User: The target is small ribosomal subunit protein bS6 from Bacillota: MNKYETMFILKPELEEEAYDTLVERFKGILEGEGAEVTNVNRMGRRKLAYEVKKKFNEGYYVLFNYTGESRATDELERNFRISDDVIRYLFVKEEE

The starting design is an 89-residue minibinder: SPEYRRLEREFGKALARLYIALMKKLQGDKELSERVEAVVDRFEKMELSKEQLREQIAKHRSLYRRIEAGADPAEKLEEFRRHVEELEQ

In silico complex, binder last:
């Protein structure tokens, strides 16, 4: 059991309902791999410090805190990579 | 160099932890959080020597620990501001 944080950034032009759907979908992916999501923080729209792929200068930031095995993080990362709506992500494993 | 690659990975980890911790603390301060985004972006584009990597890893870990200790947020924000300004030089 490891503690993780992930911060991911979604396209800024989506409707609020789409953000709700995406957040629940990604949360469900973690839970489906046996992780416990301990915090969900919808940080909202923020300007990016740089132009990601020149298409975006803004994004919708979401933070998850969760506990689980590395397989949960691996599966979530796989889903981030294939999602058209995720423009950036990073994972941090908390040290103990 | 294998050692250089190891230091790059450790630097990336230390920076990522600090970045997330800062963004959480600065949710209500758009100006400062945008400055953090800019500094992180510039730092990821820089080529640092092995000695510079070791120095930055230690600095970022130290700041991260102070943030996590739960000190007065106002005082922590001034420390973050000063640290960001040093990196911007």
């Amino acid at each position: 059991m490891n503690k993780y944080e992930t911060m991911f950034i979604l396209k800024p032009e989506l409707e609020e309902e789409a953000y709700d759907t995406l957040v629940e979908r990604f949360k469900g992916i973690l839970e489906g791999e046996g992780a416990e999501v301990t915090n969900v923080n919808r940080m909202g729209r923020r300007k990016l410090a740089y132009e990601v792929k020149k298409k975006f200068n803004e994004g919708y930031y979401v933070l998850f805190n969760y506990t689980g095995e590395s397989r949960a993080t691996d599966e979530l990362e796989r889903n981030f990579r294939i999602s058209d709506d995720v423009i950036r992500y990073l994972f941090v494993k908390e040290e103990e | 160099s294998p050692e250089y690659r190891r230091l790059e990975r450790e630097f990336g980890k230390a920076l990522a932890r600090l970045y997330i911790a800062l963004m959480k603390k600065l949710q209500g301060d758009k100006e400062l959080s945008e400055r953090v985004e800019a500094v992180v972006d510039r730092f990821e584009k820089m080529e640092l020597s092995k000695e510079q990597l070791r120095e930055q890893i230690a600095k970022h870990r130290s700041l991260y620990r102070r943030i996590e200790a739960g000190a007065d947020p106002a005082e922590k924000l001034e420390e973050f501001r000063r640290h960001v300004e040093e990196l911007e030089q």

Where do they meet?

Model: Binder helices 1 and 2 lie across the target's strands and an adjoining loop. The site has a hydrophobic patch of target Met7, Leu63, Leu90 and Val92, along with charged Glu5, Arg46, Lys47 and Arg88. Every structure and binding outcome here is computed, and none is measured.

User: What does R17D do in binder helix 1?

Model: It is predicted to impair binding severely. Arg17 rests against target Val92 and hydrogen-bonds to the Lys93 backbone, whereas the mutant has no reliable placement. Aspartate probably lacks the reach, and cannot donate that bond.

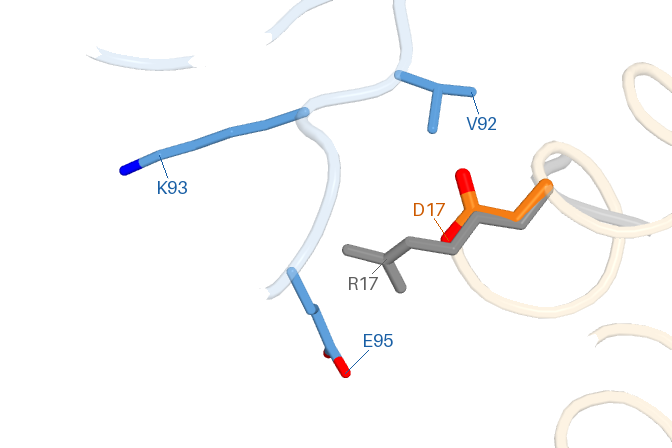
R17D overlaid on the parent's pose near target Val92, Lys93 and Glu95, with the old side chain gray, the new one orange and target residues blue. Dashes in these pictures mark polar contacts in a single prediction; the discussion ignores those that don't recur across predictions.

User: And D41H, in helix 2?

Model: This is expected to help greatly, so the mutant becomes the parent, the design that further mutations build on. Asp41 touches target Tyr50, while histidine covers both Ala49 and Tyr50, perhaps seating the helix better against the loop. Binder Met23, Lys30 and Glu34 also gain contacts with target Tyr61, Arg46 and the Lys47 backbone, respectively.

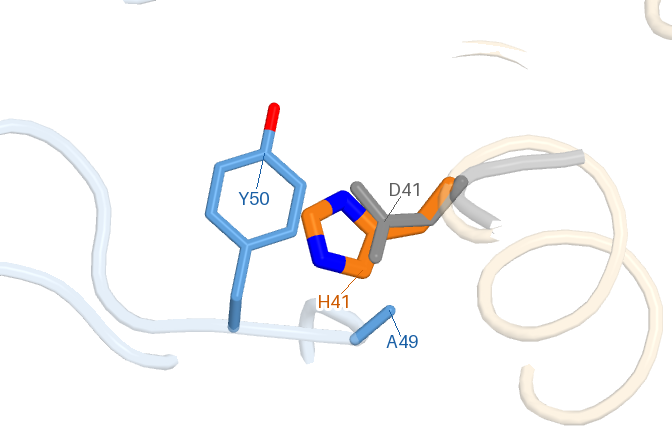
D41H beside target Ala49 and Tyr50.

User: How does Y19I fare in helix 1?

Model: The mutant is far less likely to bind, by the model. Tyr19 touches target Met7 and Leu90, but isoleucine keeps only Leu90, and binder Lys30 loses target Arg46. The branched side chain may be too short to reach Met7.

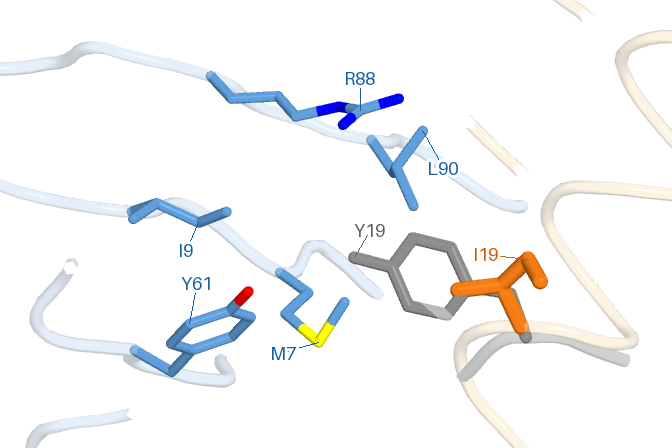
Y19I among target Met7, Tyr61 and Leu90.

User: What about Y19W, Q27Y and E34Y together?

Model: They are predicted to be very harmful, leaving no dependable pose. In the parent, Tyr19 meets the hydrophobic patch, Gln27 hydrogen-bonds to target Asn41, and Glu34 to the Lys47 backbone. Three larger side chains may crowd the interface, but none can be blamed individually.

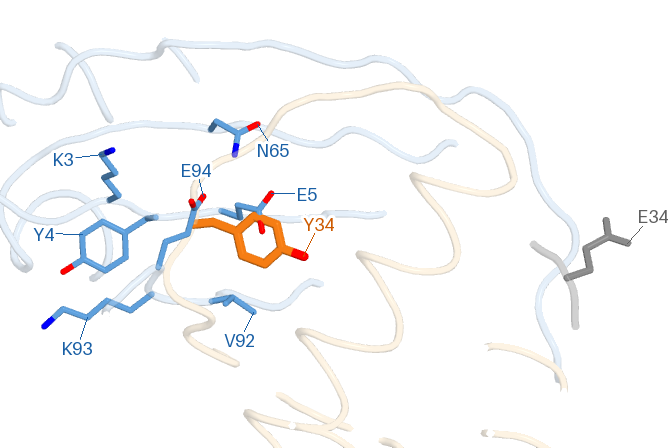
E34Y, with the mutant overlaid on the parent's pose and target residues including Glu5, Asn65 and Val92.

User: Does V40T in helix 2 matter?

Model: It is predicted to be harmless, without displacing the parent. Val40 only grazes target Arg88, and the similarly sized threonine makes no lasting contact. Binder Ile20 loses target Met7, at no evident cost.

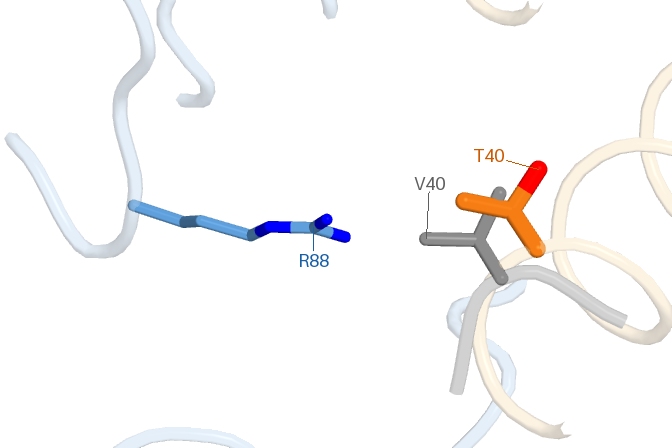
V40T near target Arg88.

User: What happens with Q27D in helix 1?

Model: It is expected to hurt. Aspartate keeps the packing on target Met43 and the backbone hydrogen bond to Arg46, and adds a salt bridge to Arg46. However, the bond to target Asn41 disappears, as does binder Lys30's contact with Arg46. Glutamine's longer reach seems worth more than the charge pair.

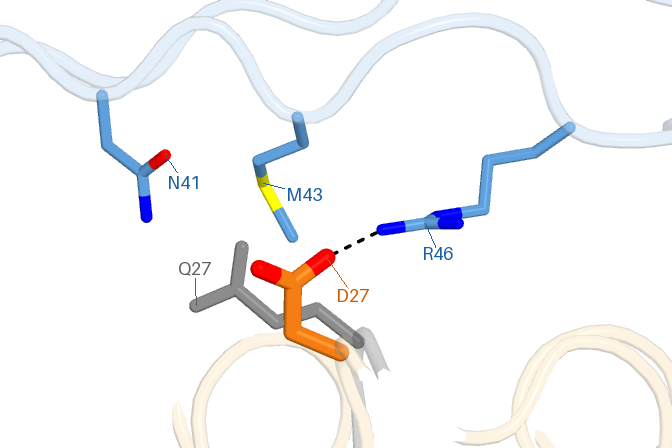
Q27D with target Asn41, Met43 and Arg46.

User: And Y19H?

Model: This mutation is predicted to improve binding, and it is carried forward. Histidine keeps target Met7 and gives up Leu90, the reverse of isoleucine. That suggests Met7 is the more valuable partner here, though the contacts do not explain why histidine beats tyrosine.

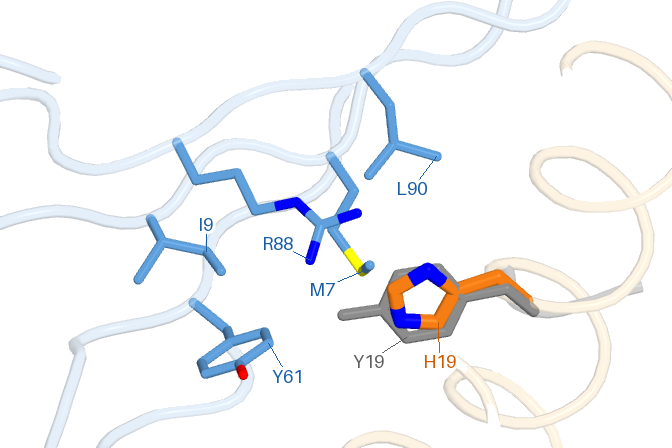
Y19H among target Met7, Tyr61 and Leu90.

User: What does S62D do in helix 3?

Model: Predicted binding is essentially unchanged, and the parent stays. Neither serine nor aspartate has a persistent target contact, so the added charge is probably too remote to matter.

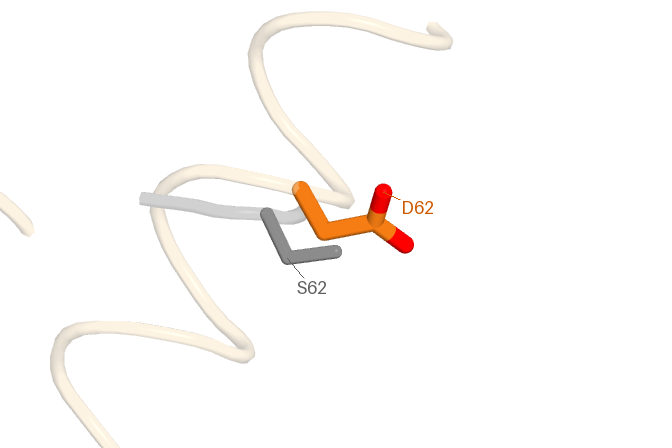
S62D, with no target residue close enough to draw.

User: How about E34W in helix 2?

Model: By the model, this mutant is less likely to bind. Glu34 lies against target Arg46 and Lys47 and hydrogen-bonds to the Lys47 backbone. Tryptophan shifts to Lys47, Ala49 and the Leu48 backbone, while binder Ser33 loses its hydrogen bond to Arg46. This basic stretch may suit an acid better than a bulky ring.

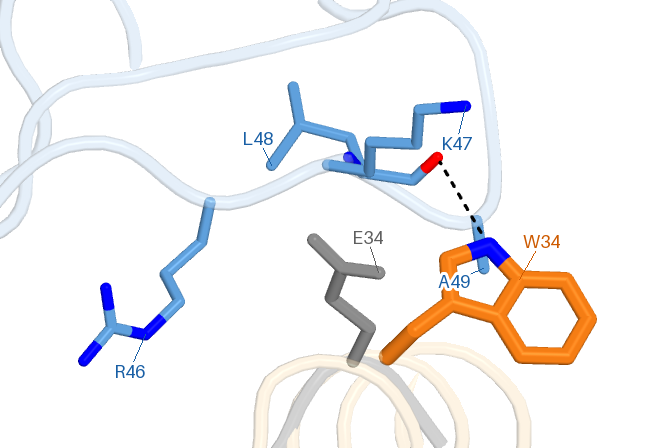
E34W alongside target Arg46, Lys47, Leu48 and Ala49.

User: And A16L in helix 1?

Model: It is expected to hurt badly. Ala16 just brushes target Leu90 and Val92. Leucine presses against both, but binder Ile20 loses Leu90, so the extra bulk may prop its neighbor away from the sheet.

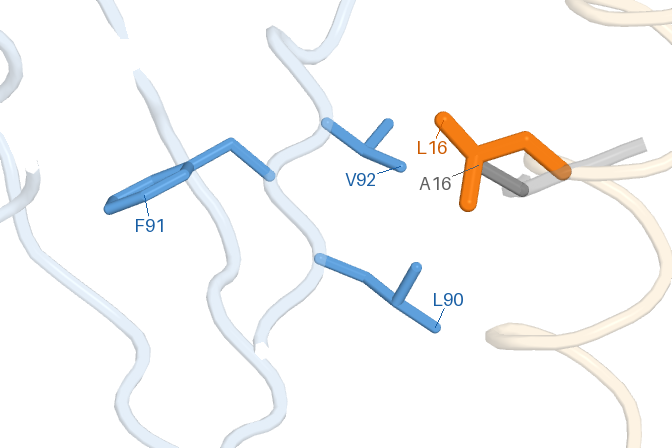
A16L facing target Leu90, Phe91 and Val92.

User: What comes of K24H, on the same helix?

Model: The mutation is predicted to be harmful. Both side chains touch target Leu63, but only lysine forms a salt bridge with Glu5. Histidine is shorter and mostly uncharged, which likely accounts for the loss.

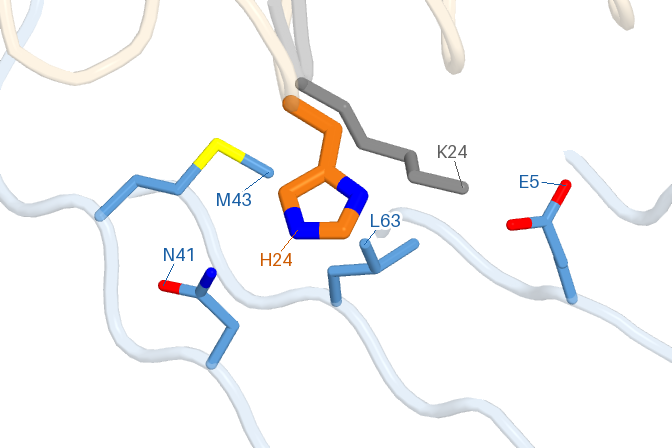
K24H with target Glu5, Asn41, Met43 and Leu63.

User: What about I20A, one turn away?

Model: It is predicted to impair binding sharply. Ile20 nestles among target Glu5, Met7, Leu90 and Val92, whereas alanine scarcely reaches Glu5. A lone methyl group presumably leaves the hydrophobic patch uncovered.

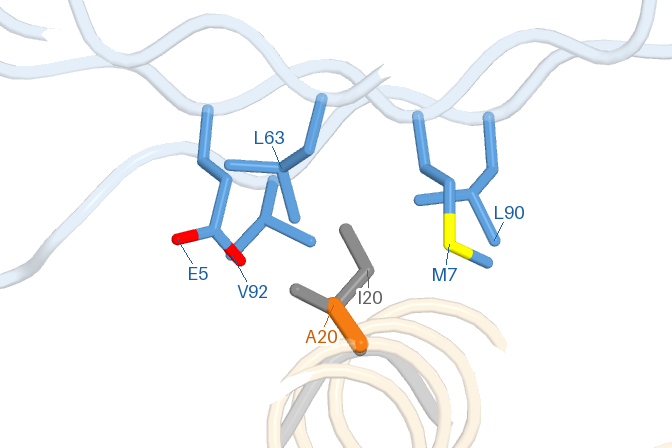
I20A amid target Glu5, Met7, Leu90 and Val92.

User: How do E37I, E44Q and K50A fare together?

Model: They are predicted to be helpful, and all three enter the parent. In helix 2, Ile37 trades glutamate's hydrogen bond to target Tyr61 for packing across Arg46, Leu48 and Tyr61. Gln44 replaces a salt bridge to target Arg88 with a hydrogen bond, and binder position 50, in helix 3, has no stable contact either way. Binder Ile20 also gains target Leu63. Broader nonpolar packing is a plausible cause, but no mutation is isolated.

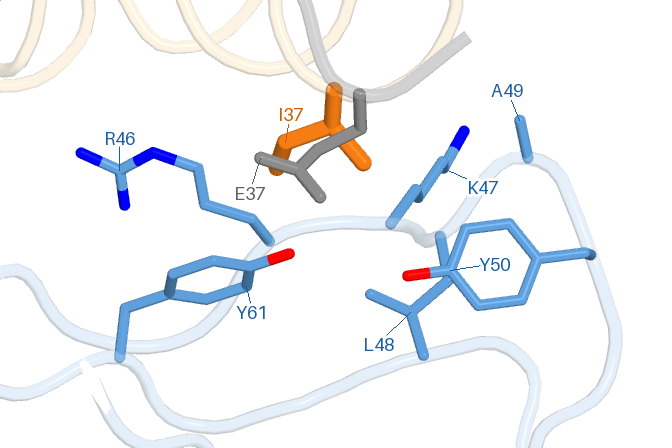
E37I near target Arg46, Leu48 and Tyr61.

User: And K30L in helix 2?

Model: It is expected to make little difference, and is not kept. Lys30 skims target Arg45 and Arg46, while leucine settles against Arg46. That contact apparently adds little.

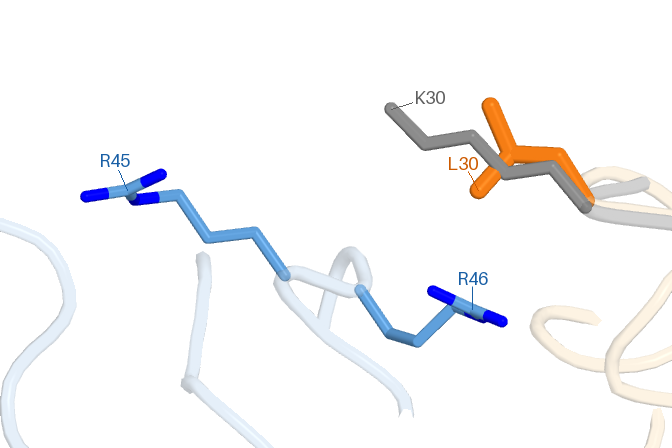
K30L beside target Arg45 and Arg46.

User: What does I20K do?

Model: The model makes this mutant much less likely to bind. Ile20 now touches target Glu5, Met7, Leu63, Leu90 and Val92, but with lysine no convincing complex emerges. Burying a charge there is probably costly, even with Glu5 nearby.

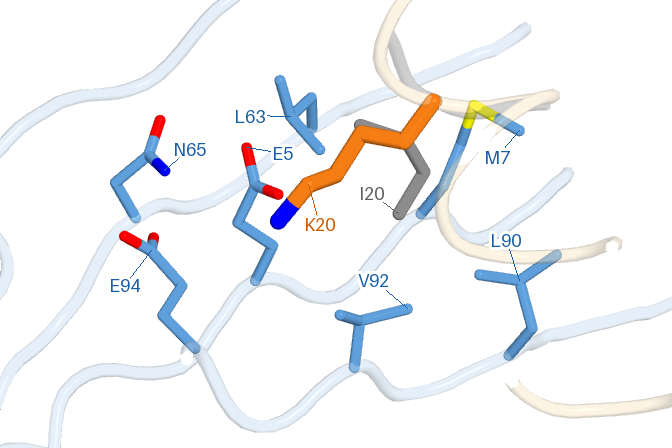
I20K overlaid on the parent's pose, near target Glu5, Met7, Leu63, Leu90 and Val92.

User: What about combining A16V, Q27Y and E34N?

Model: The combination is expected to hurt greatly. Val16 leans on target Leu90, and binder Ile20 loses Leu63. Tyr27 touches target Asn41 without glutamine's hydrogen bond, and Asn34 keeps target Lys47 but loses Arg46. These shifts echo the single mutants at those positions, though their shares cannot be separated.

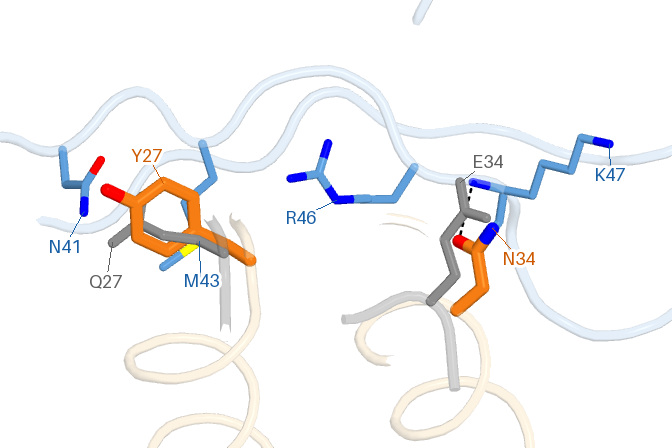
Q27Y and E34N with target Asn41, Met43, Arg46 and Lys47.

User: And H19R, I20V and A38Y?

Model: Together they are predicted to impair binding heavily, and the binder cannot be placed with confidence. In the parent, His19 and Ile20 cover the hydrophobic patch, while Ala38 in helix 2 lightly meets target Ala49. Added charge at 19, lost volume at 20 or crowding at 38 could each contribute.

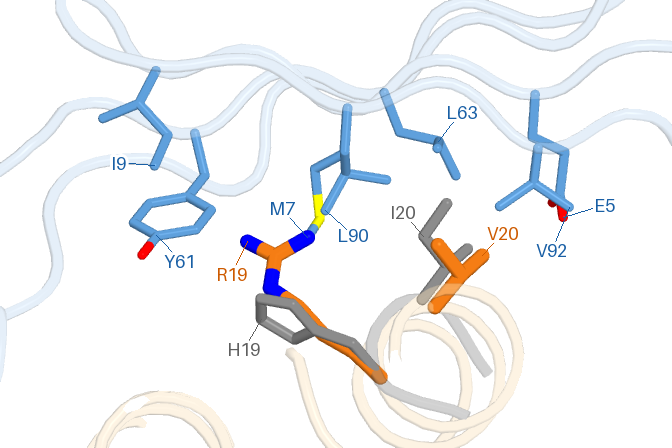
I20V and H19R overlaid on the parent's pose, near target Met7, Leu63, Leu90 and Val92.

User: What happens with K30P, H41D and L53Y?

Model: The set is predicted to be harmless, and the parent is retained. Pro30 hardly touches target Arg46, and binder position 53 in helix 3 has no steady contact before or after. Asp41 now meets both target Ala49 and Tyr50, as histidine does. Given the large predicted gain from D41H earlier, reaching both may matter more than the residue's identity, although the accompanying mutations could mask a loss.

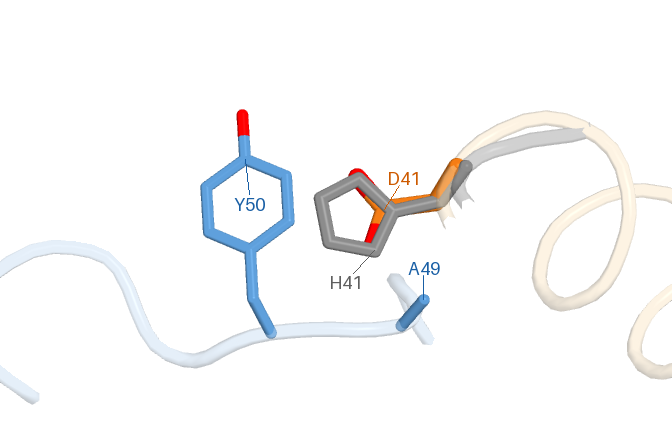
H41D beside target Ala49 and Tyr50.

User: Which design ranks best overall?

Model: The one carrying Y19H, E37I, D41H, E44Q and K50A. By the model, it is far more likely to bind than the start, and its interface is predicted with confidence.

Its sequence is: SPEYRRLEREFGKALARLHIALMKKLQGDKELSERVIAVVHRFQKMELSAEQLREQIAKHRSLYRRIEAGADPAEKLEEFRRHVEELEQ

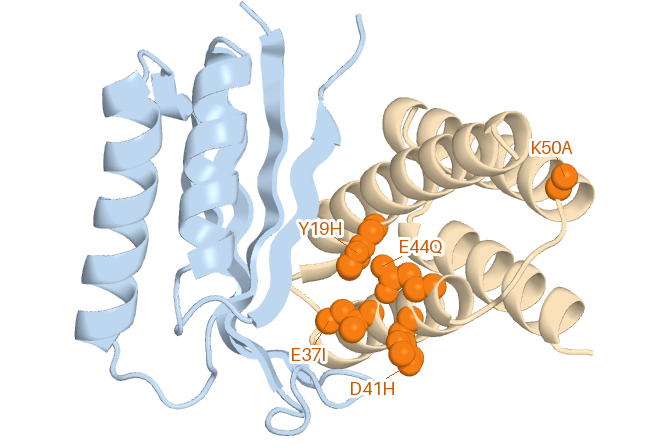
The whole final complex, with the target pale blue, the binder pale orange and side chains that differ from the start as orange spheres.

User: What does this target want from a binder?

Model: The predictions favor a closely fitted hydrophobic center on helix 1. Binder Ile20 covers the patch around target Met7, Leu90 and Val92, with His19 and Met23 also reaching Met7 and a small alanine at 16 leaving room. Around it they favor long polar side chains: Arg17 for the target's Lys93 backbone and Glu95, Lys24 for Glu5, and Gln27 for Asn41.

On helix 2, they favor Glu34 beside target Arg46 and Lys47, and a residue at 41, such as histidine, that spans Ala49 and Tyr50. Ile37 against target Leu48 and Tyr61, and Gln44 against Arg88, are supported only as part of a group. Binder positions 30, 40 and 62 appear tolerant of the changes tried. The predictions argue against shrinking or charging position 20, enlarging 16, losing target Met7 from 19, putting a bulky ring at 34, and shortening the side chains at 17, 24 and 27.